The target is an HD domain-containing protein from Bacillota, or possibly one domain of it. The site is mostly helical, with some loop, and mixes charged side chains with hydrophobic ones.

Target sequence: MDKLTALCKAMITYDKGDPRRIHHFLKVHAFAAQIGREEGLDEKTLFLLEAAAYVHDIGIHEGERRFGRNDGQIQQELGPDEARPMLEELGFEKEDVDRICWLVAHHHSYGSIDGPDAQILAEADMLVNQYEDGAPLKQNEALYHRLYKTESGKRMFRELYFDTYEGIKK

The binder is an antibody Fv, with its heavy chain (HC) and light chain (LC) each numbered sequentially.

Starting design: VH: QVQLVQSGAEVKKPGSSVKVSCKASGYKKKKYIMHWVRQAPGQGLEWIGVILASIGKPAYNQKFKGRATITADKSTSTAYMELSSLRSEDTAVYYCAREKKVGGGRGNYFGVWGQGTLVTVSS VL: QIQLTQSPSSLSASVGDRVTITCSASSSVEEIYWYQQKPGKAPKAWIYKTSNLASGVPSRFSGSGSGTDYTLTISSLQPEDFATYYCQQQYGPPLTFGGGTKVEIK

Backbone model:
């Protein structure tokens, strides 16, 4: 079983009974993988991005259990400690574990984006959150111009939220 | 070995405040989760609250809302619990306890406990 | 908040006896944690995630259960097992403990 399939399976088990979170990370992964391939990421970078997409919210339940809330800061502090032993048990290499945990720790820290894996993860997560949170399109337009940098991410944002289906005018 | 060393016993009057300290020694982790638990004489354990020390974010048992304040000083590896408006029923041994991560998966237990601080509230 | 009811509140048993302590939650919890406390001492982690022994805990201890009902069992009671045992839930805040079960050795 390849490591990404094993990681997805491990994450579904980890979040069992919480279909909202399972649906969320599956959608984030699908968008991240699509954008990453269209942007021409090399195989290693795409692998790290896909792994991070599966685990990026792993800290939410640990924040809720203790603090009764899932602040971005709390989940970024708790997430790496949840992700690391899971990744190690599945045989991820130390360097890859370190990078994936860094992505988890910074996935809400847009000012700290340091590479295409972090950028695309932020874009994919935002694409999913905008739908799941029911965000108004006007507010999304400002966010689009500030946060989306990849051509594929920008195109996908427009197709999901702005562009009209051409077969049905208006 | 890892130890949590708490401040010494205190005798307080009703209506006053107490601040108990809990210092980690022999232990150099940057981020840690510290819980506070109390035990009245002859009674069981009662959770007061928790702090994520690295970012200074606490949460409290609603029973202590407005009276308990949990803080941490990362530079000294010391956590604090302050309880105000003391009453006689606040007489208890107060413990700090640190989480220990176990295995791959959810869940931690309170793996390291301080020695306890007796706080006596009497007129 | 989730209440944990331990039973019995105390018991007295002979060396070698099988002892069972129960912990019943007011609503479903995913798992239970157990602590041992000796007089005048802080609690010690004993069993975590329902059935896993903490480091140094003798194999005569075991834990089981699911949903709302959990047990701690001592297969052959020893003199050093004199203590009070507390269950704990960490399903959600406030984190709560059971009332304790005091085990006395005859």
């Amino acid at each position: 079983m390849d490591k990404l399939t094993a990681l997805c399976k491990a994450m579904i088990t980890y979040d069992k009974g919480d279909p909202r979170r399972i649906h969320h990370f599956l959608k984030v992964h699908a968008f991240a993988a699509q954008i990453g391939r269209e942007e021409g990421l090399d195989e290693k970078t795409l692998f790290l991005l896909e792994a991070a997409a599966y685990v990026h919210d792993i800290g939410i339940h640990e924040g809720e259990r203790r603090f009764g809330r899932n602040d971005g800061q709390i989940q970024q502090e708790l997430g790496p400690d949840e992700a690391r032993p899971m990744l190690e048990e599945l045989g991820f290499e130390k360097e890859d574990v370190d990078r994936i945990c860094w992505l988890v720790a910074h996935h809400h820290s847009y000012g700290s984006i340091d590479g295409p894996d972090a950028q695309i993860l932020a874009e994919a997560d935002m694409l999913v959150n905008q739908y799941e949170d029911g965000a108004p399109l006007k507010q999304n337009e400002a966010l689009y111009h500030r946060l989306y940098k990849t051509e594929s991410g920008k195109r996908m944002f427009r197709e999901l939220y702005f562009d009209t289906y051409e077969g049905i005018k208006k | 070995q890892v130890q949590l060393v708490q401040s010494g016993a205190e005798v307080k009057k009703p209506g006053s405040s107490v601040k108990v300290s809990c210092k980690a020694s022999g232990y150099k982790k940057k981020k840690y989760i510290m819980h506070w638990v109390r035990q009245a004489p002859g009674q069981g354990l009662e959770w007061i609250g928790v702090i994520l020390a690295s970012i200074g974010k606490p949460a409290y048992n609603q029973k202590f809302k407005g009276r308990a304040t949990i803080t941490a000083d990362k530079s000294t590896s010391t956590a604090y619990m302050e309880l105000s408006s003391l009453r006689s029923e606040d007489t208890a041994v107060y413990y700090c306890a640190r989480e220990k991560k176990v295995g791959g998966g959810r869940g931690n237990y309170f793996g390291v406990w301080g020695q306890g601080t007796l706080v006596t509230v009497s007129s | 908040q989730i209440q944990l009811t331990q039973s019995p509140s105390s018991l007295s048993a002979s060396v070698g006896d099988r002892v069972t302590i129960t912990c019943s939650a007011s609503s479903s919890v995913e798992e239970i944690y157990w602590y041992q406390q000796k007089p005048g001492k802080a609690p010690k982690a004993w069993i975590y995630k329902t059935s896993n022994l903490a480091s140094g805990v003798p194999s005569r201890f075991s834990g089981s259960g699911s949903g709302t009902d959990y047990t701690l069992t001592i297969s052959s009671l020893q003199p050093e097992d004199f203590a009070t045992y507390y269950c704990q839930q960490q399903y959600g805040p406030p984190l709560t403990f059971g009332g304790g079960t005091k085990v006395e050795i005859k």

All structures and outcomes here come from a structure prediction model, not from measurement. Each step makes one or more replacements in the running best and is compared with it.

## Step 1: HC K31N

HC K31N leaves predicted binding about the same, so the running best stays. In CDR-H1, lysine hydrogen-bonds to the backbone of target Glu77. Asparagine keeps that bond and also reaches the glutamate's side chain, with no evident benefit.

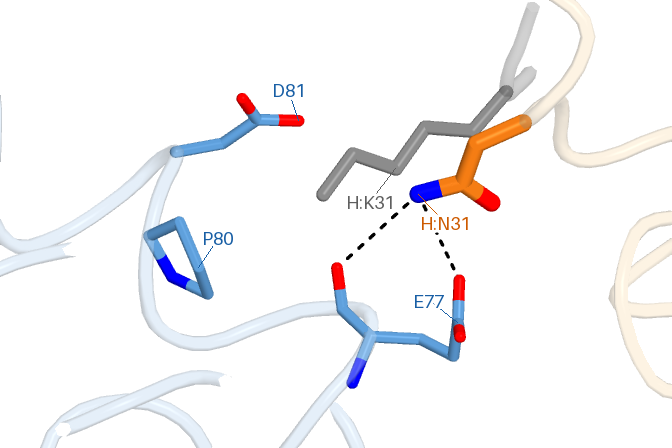
HC K31N, with the old side chain in gray, the new in orange, and target Glu77, Pro80 and Asp81 in blue. Dashes in these pictures mark polar contacts in a single prediction; the discussion ignores those that don't recur across predictions.

## Step 2: HC I55L

By the score, HC I55L ties with the running best and is not kept. Both isomers rest against target Gln73, Ile74 and Glu77, suggesting that this CDR-H2 position tolerates a change in branching.

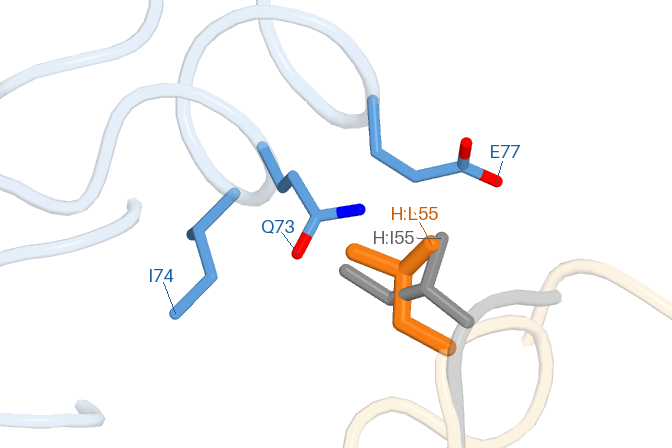
HC I55L beside target Gln73, Ile74 and Glu77.

## Step 3: HC A59F

HC A59F is predicted to destabilize the complex severely and is discarded. The CDR-H2 alanine sits against target Phe67, and phenylalanine extends that contact to Gly68. Although other contacts form, HC Leu52, Ile55 and Lys57 lose their packing with target Leu78, Ile74 and Gln73, respectively. The ring probably needs more room than is available and displaces the loop.

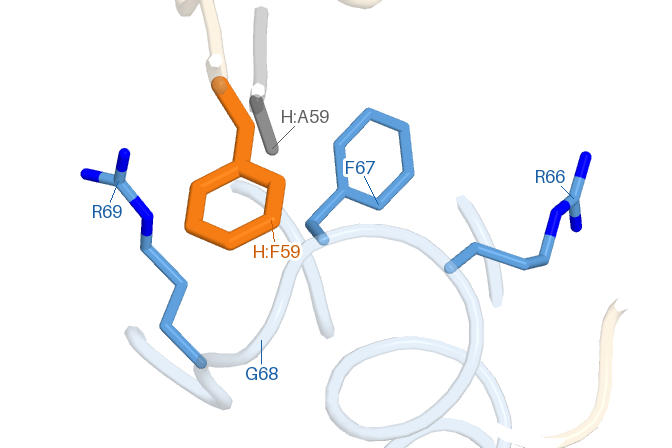
HC A59F with target Arg66, Phe67, Gly68 and Arg69.

## Step 4: HC R106F

HC R106F performs much like the running best in silico, and arginine stays. In CDR-H3, it lies against target Tyr14, His61 and Glu62, hydrogen-bonding to His61 and the Tyr14 backbone. Phenylalanine settles on target Pro85 instead, perhaps trading one set of contacts for another of similar worth.

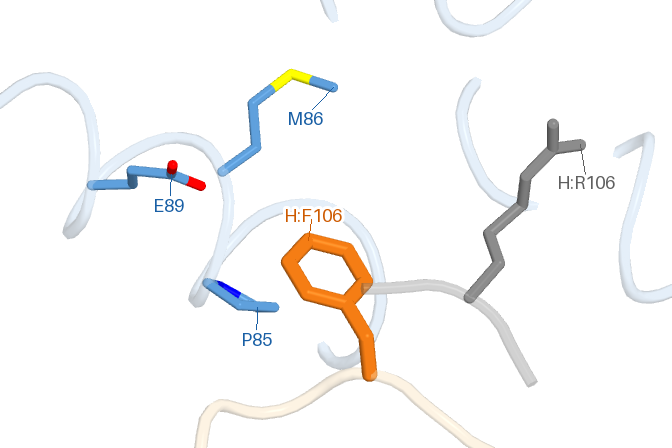
HC R106F near target Pro85, Met86 and Glu89, with the old binder laid onto the new pose.

## Step 5: HC E99F/LC Q90D

Predicted binding is essentially unchanged by HC E99F/LC Q90D, and neither replacement is kept. In CDR-H3, phenylalanine preserves the glutamate's packing against target Arg66 but loses its salt bridge. In CDR-L3, aspartate retains the backbone hydrogen bond to target Arg65 and adds salt bridges to Arg65 and Arg66, though it approaches the like-charged Glu62. The new acid may compensate for the lost one, but the pair's effects cannot be separated.

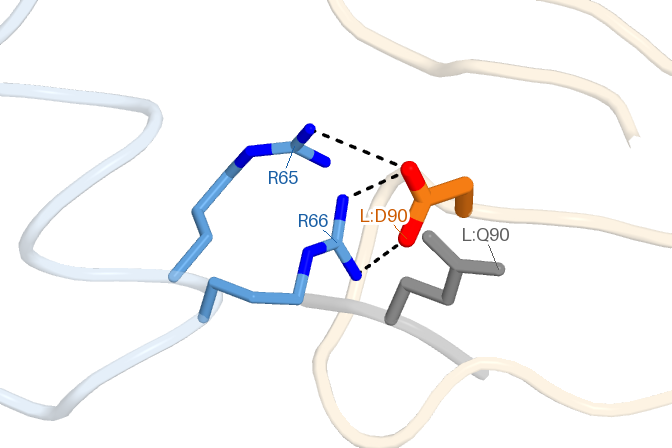
LC Q90D beside target Arg65 and Arg66.

## Step 6: HC K31R

HC K31R comes out level by the score, so lysine remains. Arginine keeps the hydrogen bond to the backbone of target Glu77, leans against that residue and forms a salt bridge with Asp81. As with asparagine, extra contacts here bring no clear advantage.

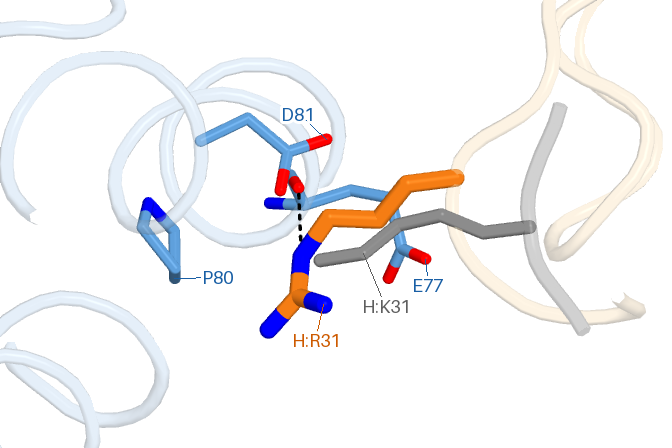
HC K31R with target Glu77, Pro80 and Asp81.

## Step 7: HC E99A

With HC E99A, predicted binding is far weaker, and the replacement is dropped. Glutamate offers target Arg66 both packing and an opposite charge. The alanine variant cannot be placed reliably, so its contacts are unknown. A plausible reading is that Arg66 needs a partner: step 5 supplies packing and charge by other means, while alanine alone is too short and uncharged.

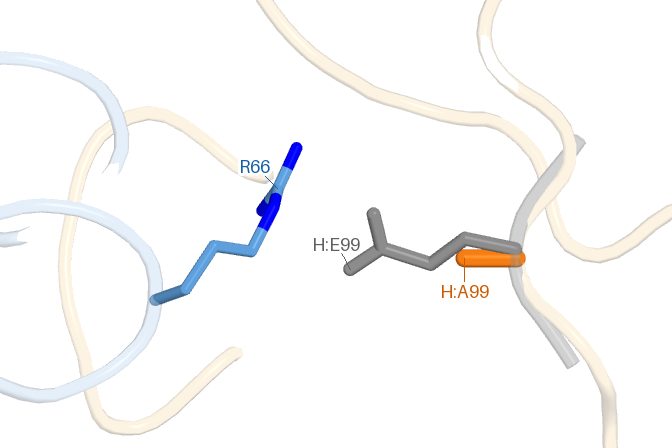
HC E99A and target Arg66.

## Step 8: HC I51V

HC I51V makes no appreciable difference in silico and is not adopted. Either side chain only grazes target Phe67, so trimming this CDR-H2 residue changes little at the interface.

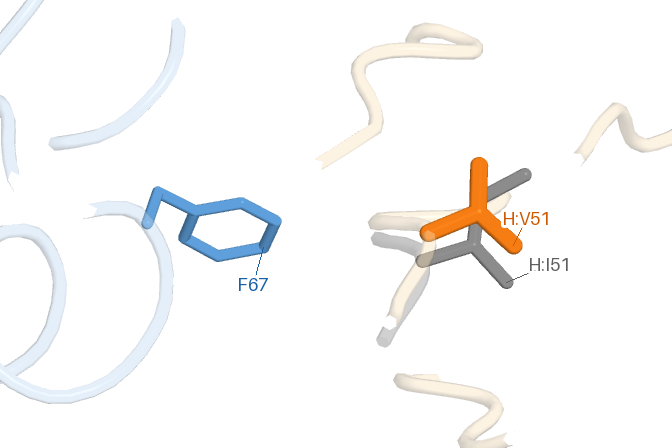
HC I51V near target Phe67.

## Step 9: HC K101Y/G104L

HC K101Y/G104L outperforms the running best in silico and takes its place. In CDR-H3, Tyr101 gives up the lysine's salt bridge with target Glu82 and only brushes Asp81, Glu82 and Pro85. HC Gly104 scarcely reaches the target, whereas leucine packs against its Glu82 and Met86. Covering that helix surface may outweigh the lost charge pair, though neither replacement is tested alone.

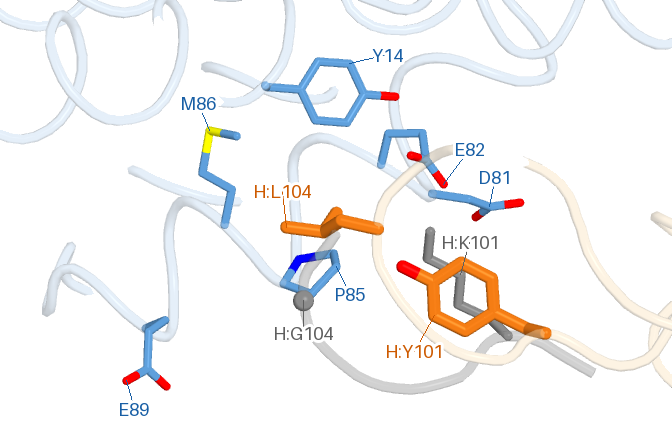
HC K101Y/G104L with target Tyr14, Asp81, Glu82, Pro85, Met86 and Glu89.

## Step 10: LC G92L

LC G92L is inferior by the score and is set aside. The CDR-L3 glycine lightly touches target Arg65. Leucine finds no stable contact, and neighboring LC Pro93 loses its packing against target Gly68. The loop may depend on glycine's small size or backbone freedom.

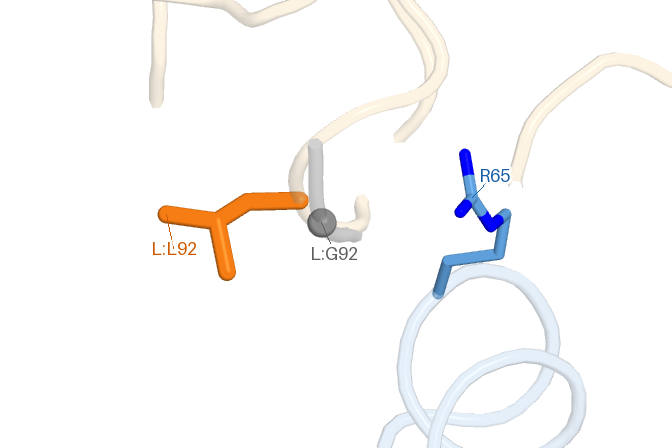
LC G92L near target Arg65.

## Step 11: LC P93W

LC P93W weakens predicted binding, so proline stays. Proline lies against target Arg65 and Gly68, while tryptophan spreads over Arg66, Phe67 and Gly68. HC Glu99 then loses its packing with target Arg66, and HC Arg106 its backbone hydrogen bond to target Glu62. The large ring seems to gain its contacts at the heavy chain's expense.

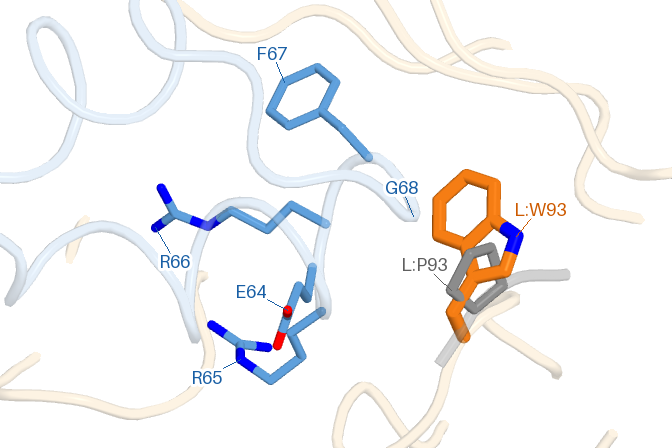
LC P93W beside the target stretch from Glu64 to Gly68.

## Step 12: HC L52F/L104I

HC L52F/L104I underperforms by a wide margin in silico, and both leucines remain. HC Leu52 fits among target Phe67, Ile74, Glu77 and Leu78. Phenylalanine loses the Ile74 contact, and HC Ser54 no longer hydrogen-bonds to target Glu77. At HC position 104, isoleucine keeps target Met86 but exchanges Glu82 for Tyr14 and Pro85. Crowding in CDR-H2 is plausible, but either replacement could be responsible.

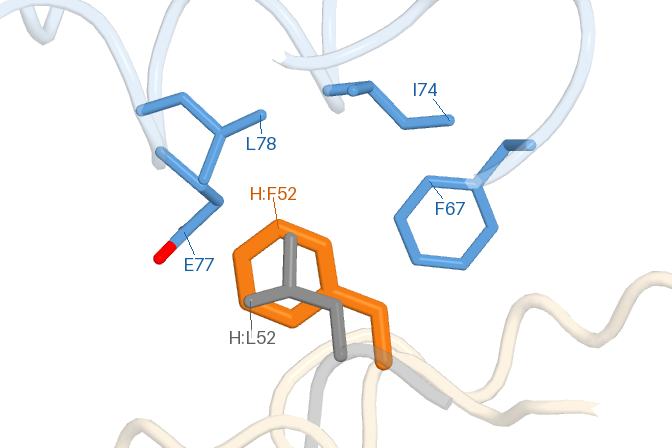
HC L52F among target Phe67, Ile74, Glu77 and Leu78.

## Step 13: HC R106G

HC R106G is predicted to stabilize the complex and becomes the running best. The arginine's surroundings have changed since step 4, and it now lies near the positive charges of target Lys16 and Arg65. Glycine removes that likely repulsion while keeping the backbone hydrogen bond to target Glu62. Phenylalanine also removes the charge but brings no gain in step 4, so the altered loop or glycine's flexibility may matter too.

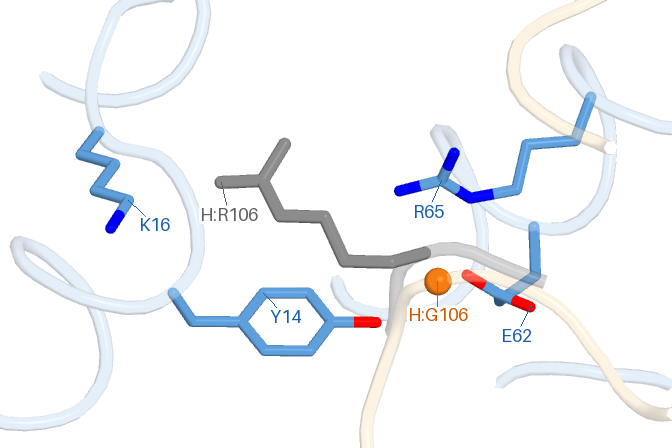
HC R106G with target Tyr14, Lys16, Glu62 and Arg65.

## Step 14: HC G103P/LC Y91L

By the score, HC G103P/LC Y91L is on a par with the running best and is not carried forward. Proline rests on target Glu82 and Pro85, where glycine hardly makes contact, but nearby CDR-H3 residues both gain and lose interactions, which may cancel out. At LC position 91, tyrosine and leucine alike only skim target Arg65.

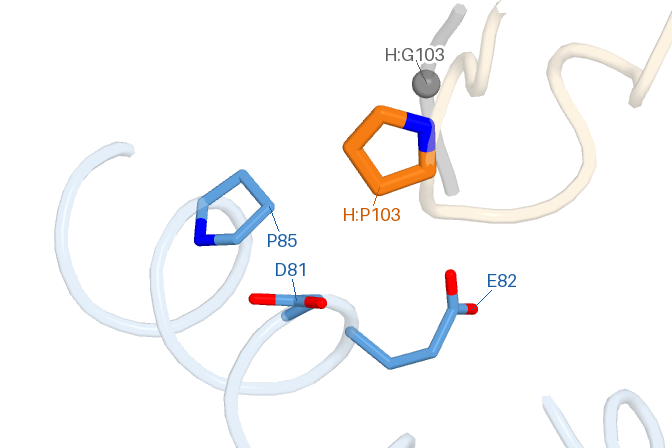
HC G103P beside target Asp81, Glu82 and Pro85.

## The overall best

The best design carries HC K101Y/G104L/R106G, from steps 9 and 13. Its predicted binding is far stronger than that of the starting design, and its interface is modelled with confidence.

Final design: VH: QVQLVQSGAEVKKPGSSVKVSCKASGYKKKKYIMHWVRQAPGQGLEWIGVILASIGKPAYNQKFKGRATITADKSTSTAYMELSSLRSEDTAVYYCAREKYVGLGGGNYFGVWGQGTLVTVSS VL: QIQLTQSPSSLSASVGDRVTITCSASSSVEEIYWYQQKPGKAPKAWIYKTSNLASGVPSRFSGSGSGTDYTLTISSLQPEDFATYYCQQQYGPPLTFGGGTKVEIK

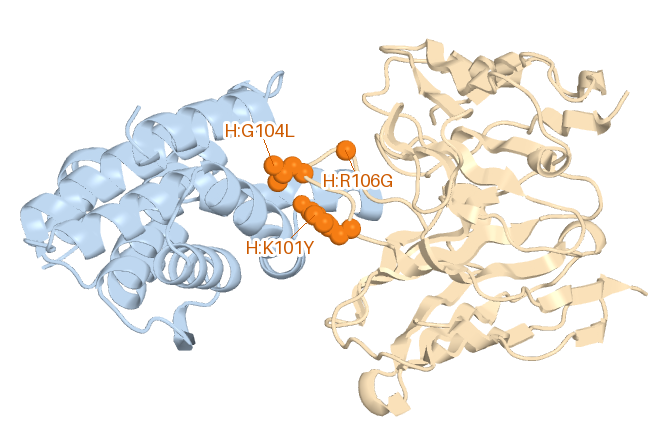
The final complex, with the target in pale blue, the binder in pale orange and the side chains that differ from the start as orange spheres.

## What this target wants

The predictions favor medium-sized aliphatic side chains at HC 52 and 55, which together cover the target patch around Phe67, Ile74 and Leu78, and a small one at HC 59. Polar contacts border this patch, with HC Ser54 bonding to target Glu77 and HC Lys57 pairing with target Asp71. Target Arg66 appears to want both packing and an acidic partner, which HC Glu99 supplies.

In CDR-H3, the favored combination is tyrosine at HC 101, leucine at 104 and glycine at 106. In the final model, the tyrosine hydrogen-bonds to target Glu82 and the Asp81 backbone, and the leucine covers target Tyr14, Glu82, Pro85 and Met86. HC Gly105 through Gly107 offer backbone hydrogen bonds to target Glu82 or Glu62.

The predictions argue against added bulk at HC 59, LC 92 and LC 93, against shortening HC Glu99 to alanine, and against HC L52F/L104I as a pair. HC 31 is more forgiving, accepting lysine, asparagine or arginine about equally.